The binder covered a surface made of a short helix, the extended stretch that follows it, and a loop near the N terminus of the target, a DUF2849 domain-containing protein from Nannocystaceae.

Target sequence: MSLWMITGSSTDDGAPIYLQADGCWSRRVVDGEVLDDHERRDERLALARSGERQVCDPYPIEVLRGAGGEPRPRSLKQRIRAQGPTVPLVADRPRPGSRLEGPAARSA

Starting binder: SPDEELERAIAEKIEELAKEFLEELKKLKPEEITKSRLMAGFNLIYEFMVDAATANEKEDEEVVMERYHRLFARLVELSDEILDEVLQ

Computed backbone of the complex, before any changes:
Amino acid sequence: MSLWMITGSSTDDGAPIYLQADGCWSRRVVDGEVLDDHERRDERLALARSGERQVCDPYPIEVLRGAGGEPRPRSLKQRIRAQGPTVPLVADRPRPGSRLEGPAARSA
Amino acid sequence: SPDEELERAIAEKIEELAKEFLEELKKLKPEEITKSRLMAGFNLIYEFMVDAATANEKEDEEVVMERYHRLFARLVELSDEILDEVLQ
């Protein structure tokens, strides 16, 4: 039986994010909701596309259960995205006198 | 070798994308160069890099991971150069 998870890119900074069971998004794949039913997967995808301002271009990916039961993306591409670093560049480099502004909002 | 040719082609495109991003940033006022804008631009290049490096799903994962690490190191260098130029 195939297992799935919804992923996308953060509207704030473009980083990979994963849809949690509570409808919030996490940057950690281990927090993502594992979906074993195509109808549920399609419902979660539709929800992600319709009203959430935290994600750009959400899509399903196939996952497996790792040895500890943790979700693990099947494809190498998605494992690299999940492990990061995606872009630690600005977060790791202090900018003098600057604070992060609020997230960029995207009209849906 | 085919692996070296692929990696070189990806690296050349990453450099092109980084130069284009820098040129777009130079058109902005300093207050318009926000963390979100910088991260979004770098993550766009990163997504291209990962997609291109892993495009052949039949490749040996060890070869792909070595390619990815070299390309990512290059992306980090380019990002540092961009940040030095626009934040100075």
């Amino acid at each position: 039986m195939s297992l799935w998870m919804i992923t996308g890119s953060s509207t704030d900074d473009g980083a990979p994010i994963y849809l949690q069971a509570d409808g919030c998004w996490s940057r950690r794949v281990v927090d993502g909701e594992v979906l074993d039913d195509h109808e549920r997967r399609d419902e979660r995808l539709a929800l992600a596309r319709s009203g959430e301002r935290q994600v750009c271009d959400p899509y399903p990916i196939e996952v497996l259960r790792g040895a500890g039961g943790e979700p693990r993306p099947r494809s190498l591409k998605q494992r690299i995205r999940a492990q990061g670093p995606t872009v630690p560049l600005v977060a790791d480099r202090p900018r003098p006198g600057s604070r992060l502004e609020g997230p960029a909002a995207r009209s849906a | 070798s085919p692996d070296e040719e692929l990696e070189r082609a990806i690296a050349e495109k990453i450099e092109e994308l980084a130069k284009e991003f820098l040129e777009e940033l130079k058109k902005l006022k300093p207050e318009e160069i926000t963390k979100s804008r910088l991260m979004a631009g770098f993550n766009l290049i990163y997504e291209f890099m990962v997609d291109a490096a892993t495009a052949n799903e039949k490749e040996d994962e060890e070869v792909v991971m070595e390619r990815y690490h070299r390309l990512f190191a290059r992306l980090v260098e380019l990002s540092d150069e961009i940040l030095d130029e626009v934040l100075q």

The binder's second and third helices faced the target's hydrophobic Leu76, Ile80, Pro85, Leu89 and Val90, with charged residues such as Asp13, Lys77, Arg79 and Arg81 nearby. All structures and outcomes here were computed, with no experimental measurements behind them. Each variant was compared with the parent sequence, meaning the best design up to that point. Changes always refer to binder residues.

## Variant 1: position 47

Asparagine in place of Glu47, in helix 2, was predicted to destabilize the complex. Glutamate had packed against the target's Arg81 and formed a salt bridge with it. The shorter, neutral asparagine only grazed target Gly14, and the binder's Asp51 stopped packing against target Lys77. Losing Arg81 was the likely cost.

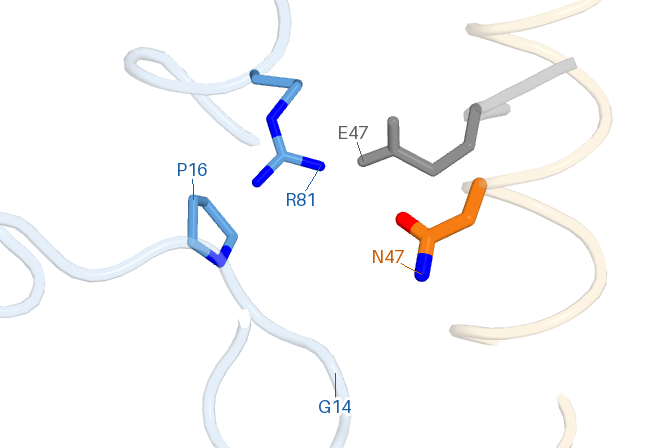
Asparagine in place of Glu47 near Gly14, Pro16 and Arg81, with the old side chain gray, the new one orange and target residues blue. Each close-up shows one of several predicted models, with close polar atoms joined by dashes; only those that persist from model to model count as bonds in the text.

## Variant 2: positions 43, 64 and 65

With glutamate in place of Asn43 (helix 2), tryptophan in place of Val64 and leucine in place of Met65 (both helix 3), predicted affinity fell sharply. The original residues had hydrogen-bonded to the target's Asp13 backbone, packed against its Leu76 and packed against its Ile80, respectively. The variant could not be placed reliably, and no single change could be blamed.

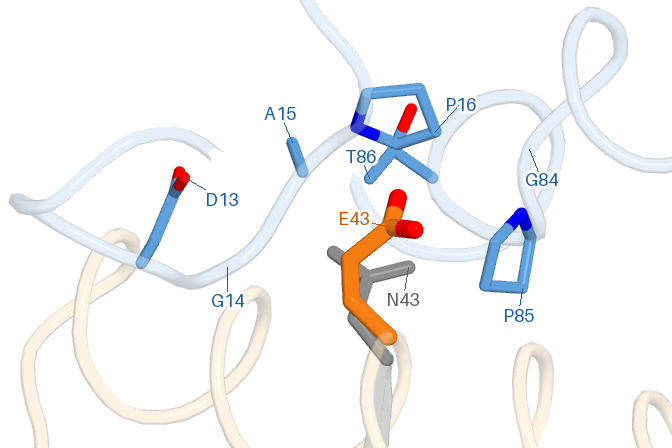
Glutamate in place of Asn43, with target Asp13, Gly14 and Pro85.

## Variant 3: position 72

Tyrosine in place of Phe72, in helix 3, left predicted affinity about the same. The ring traded the target's Pro85 and Pro88 for its Leu89, apparently exchanging one hydrophobic contact surface for a comparable one.

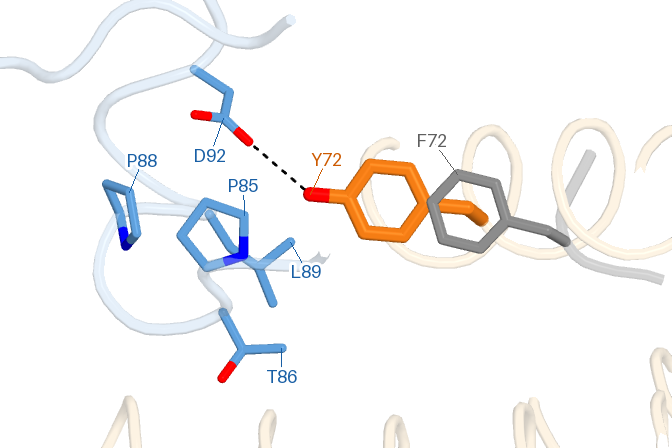
Tyrosine in place of Phe72, with target Pro85, Pro88 and Leu89.

## Variant 4: position 33

Glutamine in place of Ile33, in a binder loop, was expected to reduce affinity. Neither residue touched the target consistently, yet the binder shifted. Its Asn43 lost target Asp13 and Gly14, and its Tyr46 lost target Pro85. The effect was presumably indirect.

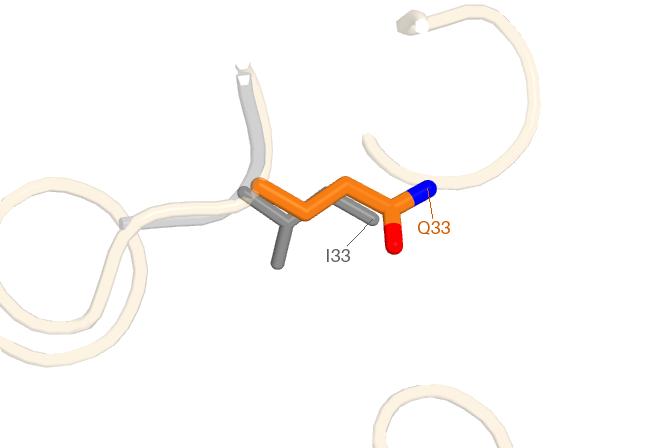
Glutamine in place of Ile33, with the old binder overlaid on the new pose and no target residue close enough to draw.

## Variant 5: position 30

Predicted binding was weaker with alanine in place of the loop residue Pro30. This position also made no lasting target contact, but the binder moved and lost the same Asn43 and Tyr46 interactions. Proline restricts the backbone and may have helped position helix 2.

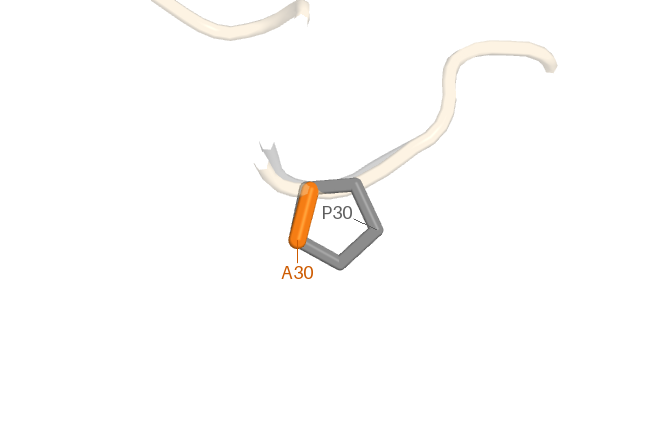
Alanine in place of Pro30, with the old binder overlaid on the new pose and no target residue within drawing range.

## Variant 6: position 40

Phenylalanine in place of Ala40, in helix 2, was predicted to stabilize the complex. Alanine had just brushed the target's Asp13. Phenylalanine packed against Thr11, Asp13 and Gly14, and its backbone hydrogen-bonded to that of Asp13. The broad ring probably covered loop surface that a methyl group could not reach. This variant became the parent sequence.

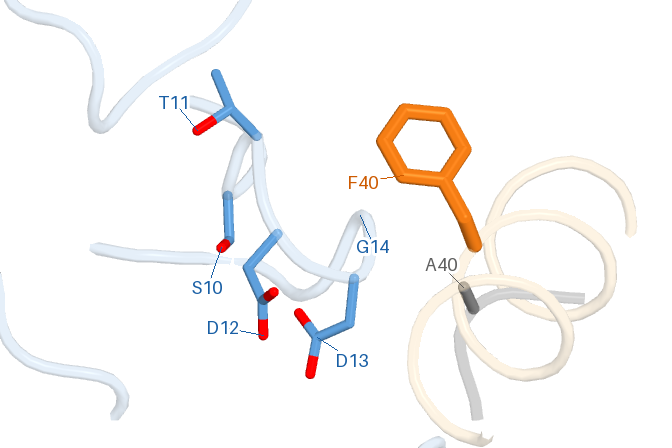
Phenylalanine in place of Ala40, with target Thr11, Asp13 and Gly14.

## Variant 7: position 83

Glutamate in place of Leu83, in helix 3, made no clear difference to predicted binding. It still packed against the target's Val90 and added packing and a backbone hydrogen bond at Ala91. The binder's Asp80 lost its salt bridge to target Arg93, perhaps offsetting the gain. The change was not kept.

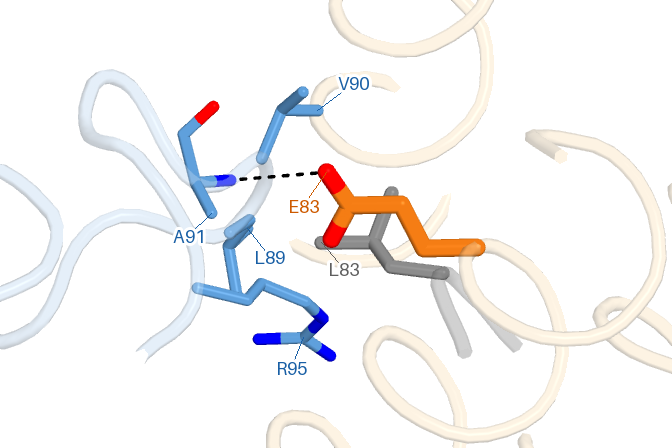
Glutamate in place of Leu83, with target Val90 and Ala91.

## Variant 8: positions 40, 54 and 76

A variant with lysine in place of Phe40, glutamine in place of Thr54 (helix 2) and glutamine in place of Val76 (helix 3) was predicted to bind far more weakly. The binder shifted, and both Lys40 and Asn43 were left without the target's Asp13 and Gly14. Position 54 moved from target Lys77 to Leu76 and Ile80, while position 76 stayed marginal. Removing the ring was a plausible cause, though not isolated here.

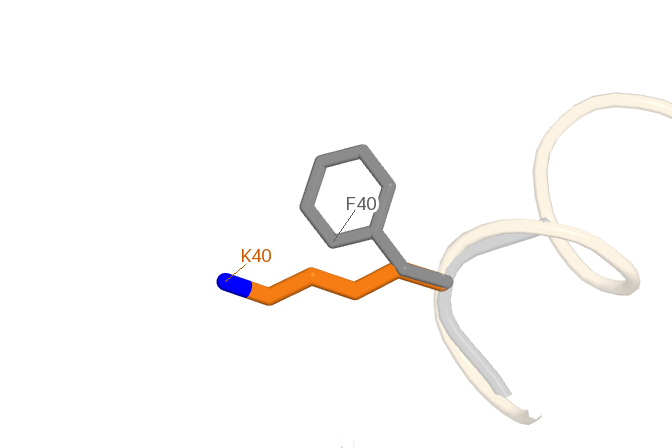
Lysine in place of Phe40, with the old binder overlaid on the new pose and no target residue near enough to show.

## Variant 9: position 40

Predicted affinity fell steeply with asparagine alone in place of Phe40. The small polar residue kept none of the ring's contacts. The binder shifted, its Lys35 and Met39 leaving target Val90 and its Phe42 leaving Leu89. This suggested that the ring helped anchor the whole helix.

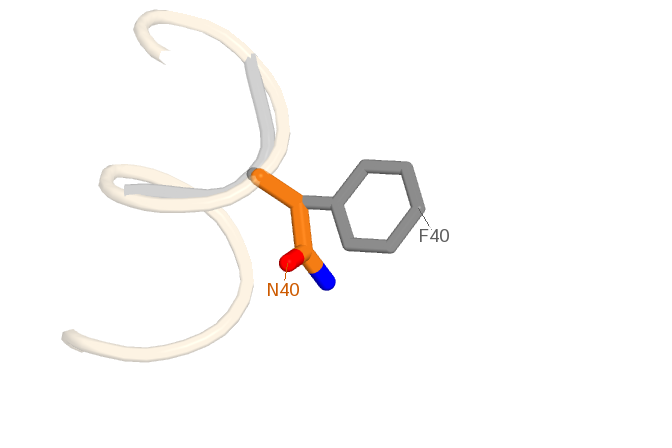
Asparagine in place of Phe40, with the old binder overlaid on the new pose and no target residue close enough to draw.

## Variant 10: position 43

Arginine in place of Asn43 was expected to reduce affinity. It packed against the target's Gly14 and Ala15 but gave up the hydrogen bond to the Asp13 backbone, and the binder's Phe40 lost its own bond there too. The compact amide seemed to fit this loop better than a long, charged side chain.

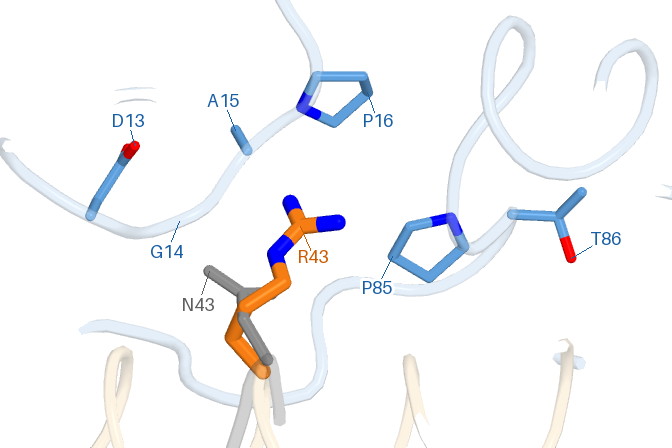
Arginine in place of Asn43, with target Asp13, Gly14 and Ala15.

## Variant 11: positions 46, 50 and 83

Predicted affinity rose with arginine in place of Tyr46, isoleucine in place of Val50 (both helix 2) and glutamate in place of Leu83. Tyrosine had rested against the target's Gly84 and Pro85, whereas arginine hydrogen-bonded to the backbone of Ile80, Arg81 and Pro85. Its guanidinium group suits the free carbonyls typical of a helix end. The larger isoleucine added target Arg81 to its contacts with Lys77 and Ile80.

The binder shifted, and Glu83 packed against target Leu89 and Val90, hydrogen-bonding to the latter's backbone. Because Glu83 alone had made little difference, the helix 2 pair probably mattered, but their shares were unresolved. All three changes joined Phe40 in the parent sequence.

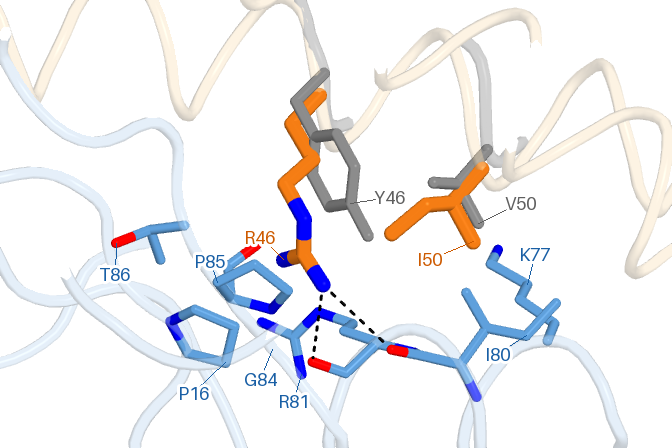
Arginine in place of Tyr46 and isoleucine in place of Val50, with target Lys77, Ile80, Arg81 and Pro85.

## Variant 12: positions 72, 76 and 83

Methionine in place of Phe72, alanine in place of Val76 and aspartate in place of Glu83, all in helix 3, left predicted binding essentially unchanged. In a shifted pose, methionine kept the target's Pro85 and traded Thr86 and Val87 for Leu89, while alanine packed against Val87. Aspartate exchanged the Leu89 and Val90 contacts for a salt bridge with target Arg95. Gains and losses appeared to balance.

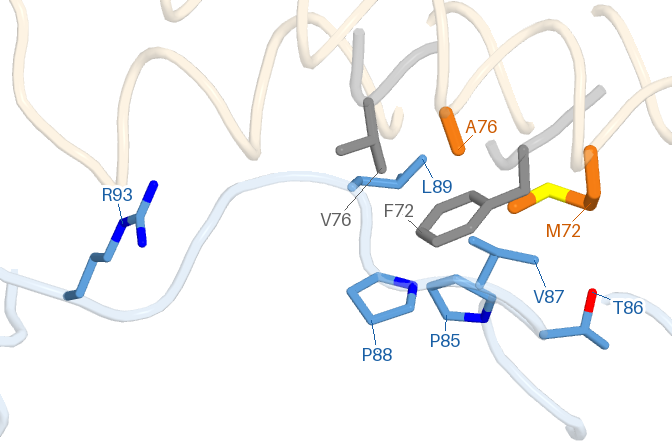
Methionine in place of Phe72 and alanine in place of Val76, with target Pro85, Val87 and Leu89.

## Variant 13: position 35

Predicted affinity held steady with threonine in place of Lys35, in helix 2. Packing against the target's Leu89 survived, while the salt bridge to its Asp92 disappeared, suggesting that this charge pair contributed little.

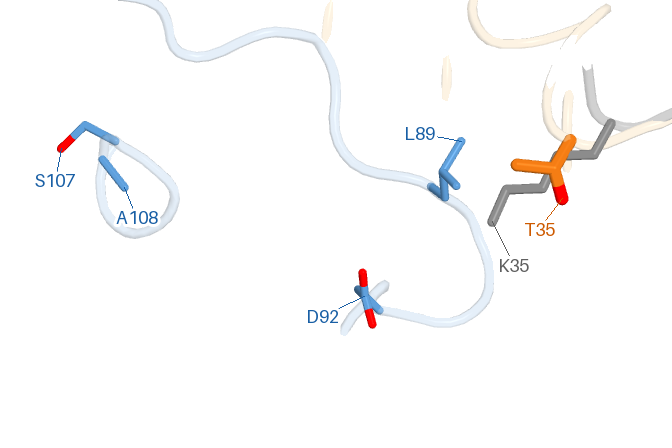
Threonine in place of Lys35, with target Leu89 and Asp92.

## Variant 14: position 47

Valine in place of Glu47 was predicted to destabilize the complex. Short and uncharged, it lost both the packing and the salt bridge with the target's Arg81. As with asparagine here, the binder's Asp51 also stopped packing against target Lys77.

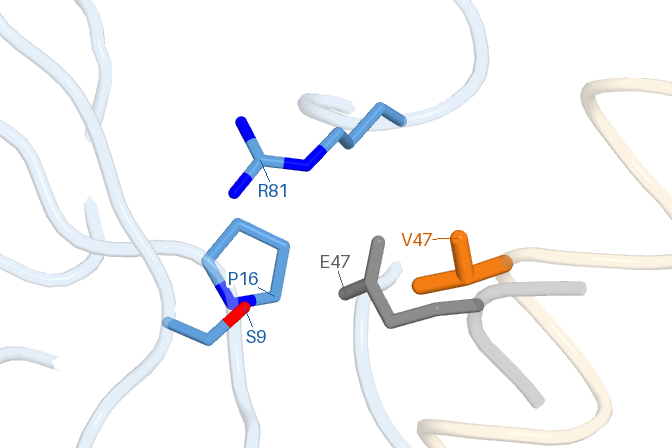
Valine in place of Glu47, with target Ser9, Pro16 and Arg81.

## Variant 15: position 61

With methionine in place of Glu61, in helix 3, predicted binding was much weaker. Glutamate had packed against the target's Leu76 and formed a salt bridge with Arg79, and methionine did neither. The binder shifted, and its Arg46 lost the bond to target Pro85. The charge pair may have secured this end of the interface.

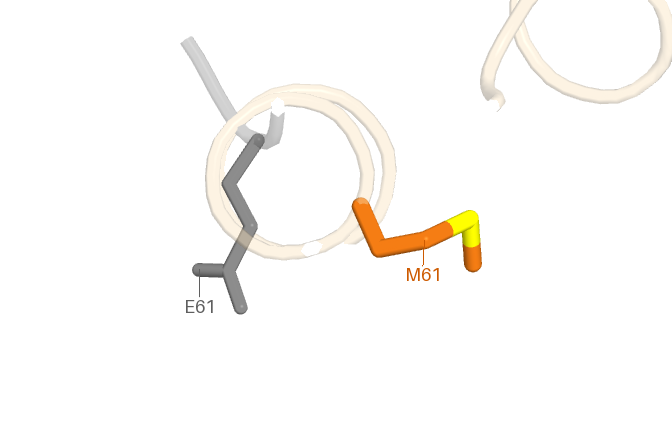
Methionine in place of Glu61, with the old binder overlaid on the new pose and no target residue within drawing range.

## Variant 16: positions 42, 47 and 83

Leucine in place of Phe42 (helix 2), tyrosine in place of Glu47 and arginine in place of Glu83 had little net effect on predicted affinity. In a shifted pose, leucine kept the target's Leu89 but lost Val87. Arginine hydrogen-bonded to the target's Ala91 backbone, though close to the like charge of Arg93. Tyrosine lacked the salt bridge but still packed against target Arg81 and hydrogen-bonded to the Gly14 backbone. Reaching Arg81 may be what set it apart from asparagine and valine, although the accompanying changes left that uncertain.

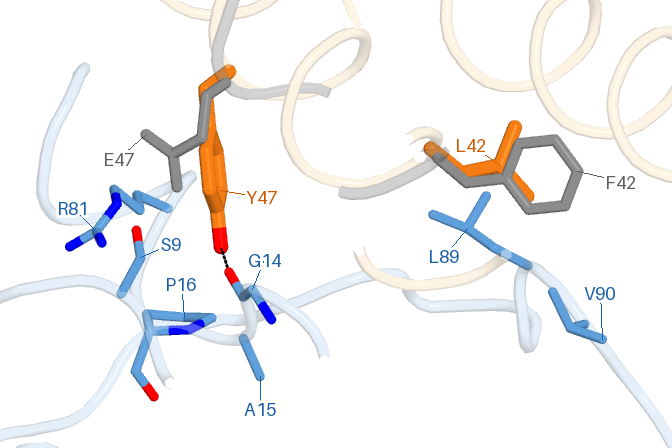
Tyrosine in place of Glu47 and leucine in place of Phe42, with target Gly14, Arg81 and Leu89.

## Variant 17: position 14

Methionine in place of Ile14, in helix 1, neither raised nor lowered predicted affinity appreciably. Neither residue had a lasting target contact, and the binder's Asn43 lost its packing against target Thr86 at no evident cost.

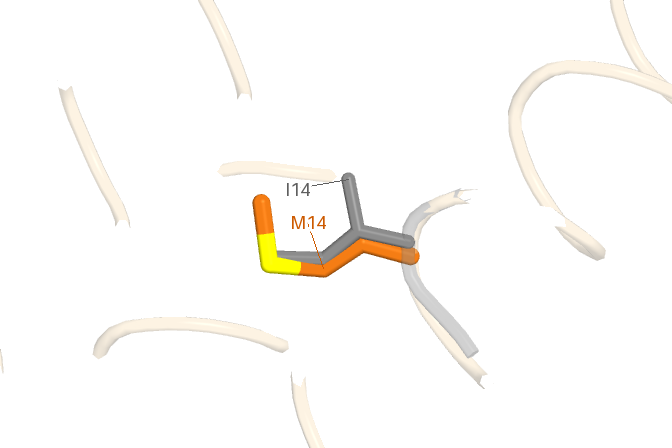
Methionine in place of Ile14, with no target residue near enough to show.

## The final design

Variant 11 was the best overall, carrying Phe40, Arg46, Ile50 and Glu83. It was predicted to bind far more tightly than the starting design, with a confidently modelled interface.

Final binder: SPDEELERAIAEKIEELAKEFLEELKKLKPEEITKSRLMFGFNLIREFMIDAATANEKEDEEVVMERYHRLFARLVELSDEIEDEVLQ

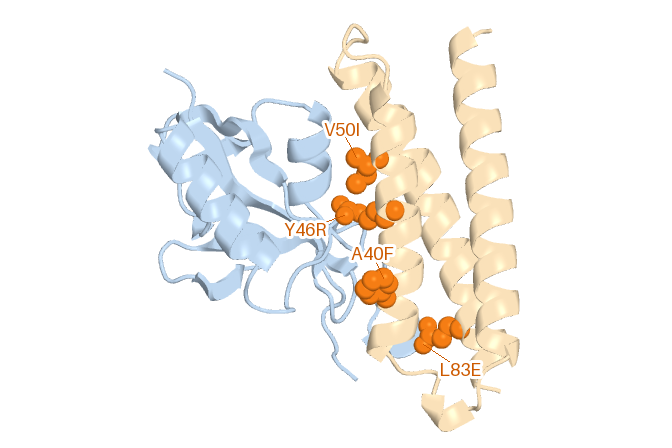
The final complex, with the target pale blue, the binder pale orange and side chains that differ from the start as orange spheres.

The predictions favored a large hydrophobic ring at binder position 40 and a compact amide at 43, both engaging the target's Asp13 and Gly14. Along the target helix, they favored glutamate at 61 opposite Arg79 and a side chain at 47 able to reach Arg81, with glutamate the best supported. Arginine at 46 for backbone hydrogen bonds and isoleucine at 50 for packing were favored as part of a combined change. Binder positions 35, 72 and 83, facing the target's stretch from Pro85 onward, were more tolerant.

The changes to avoid, by these predictions, were asparagine and probably lysine at 40, arginine at 43, short uncharged residues at 47 and loss of the acid at 61. The binder's Pro30 and Ile33 were also best left alone, even though they lay outside the interface.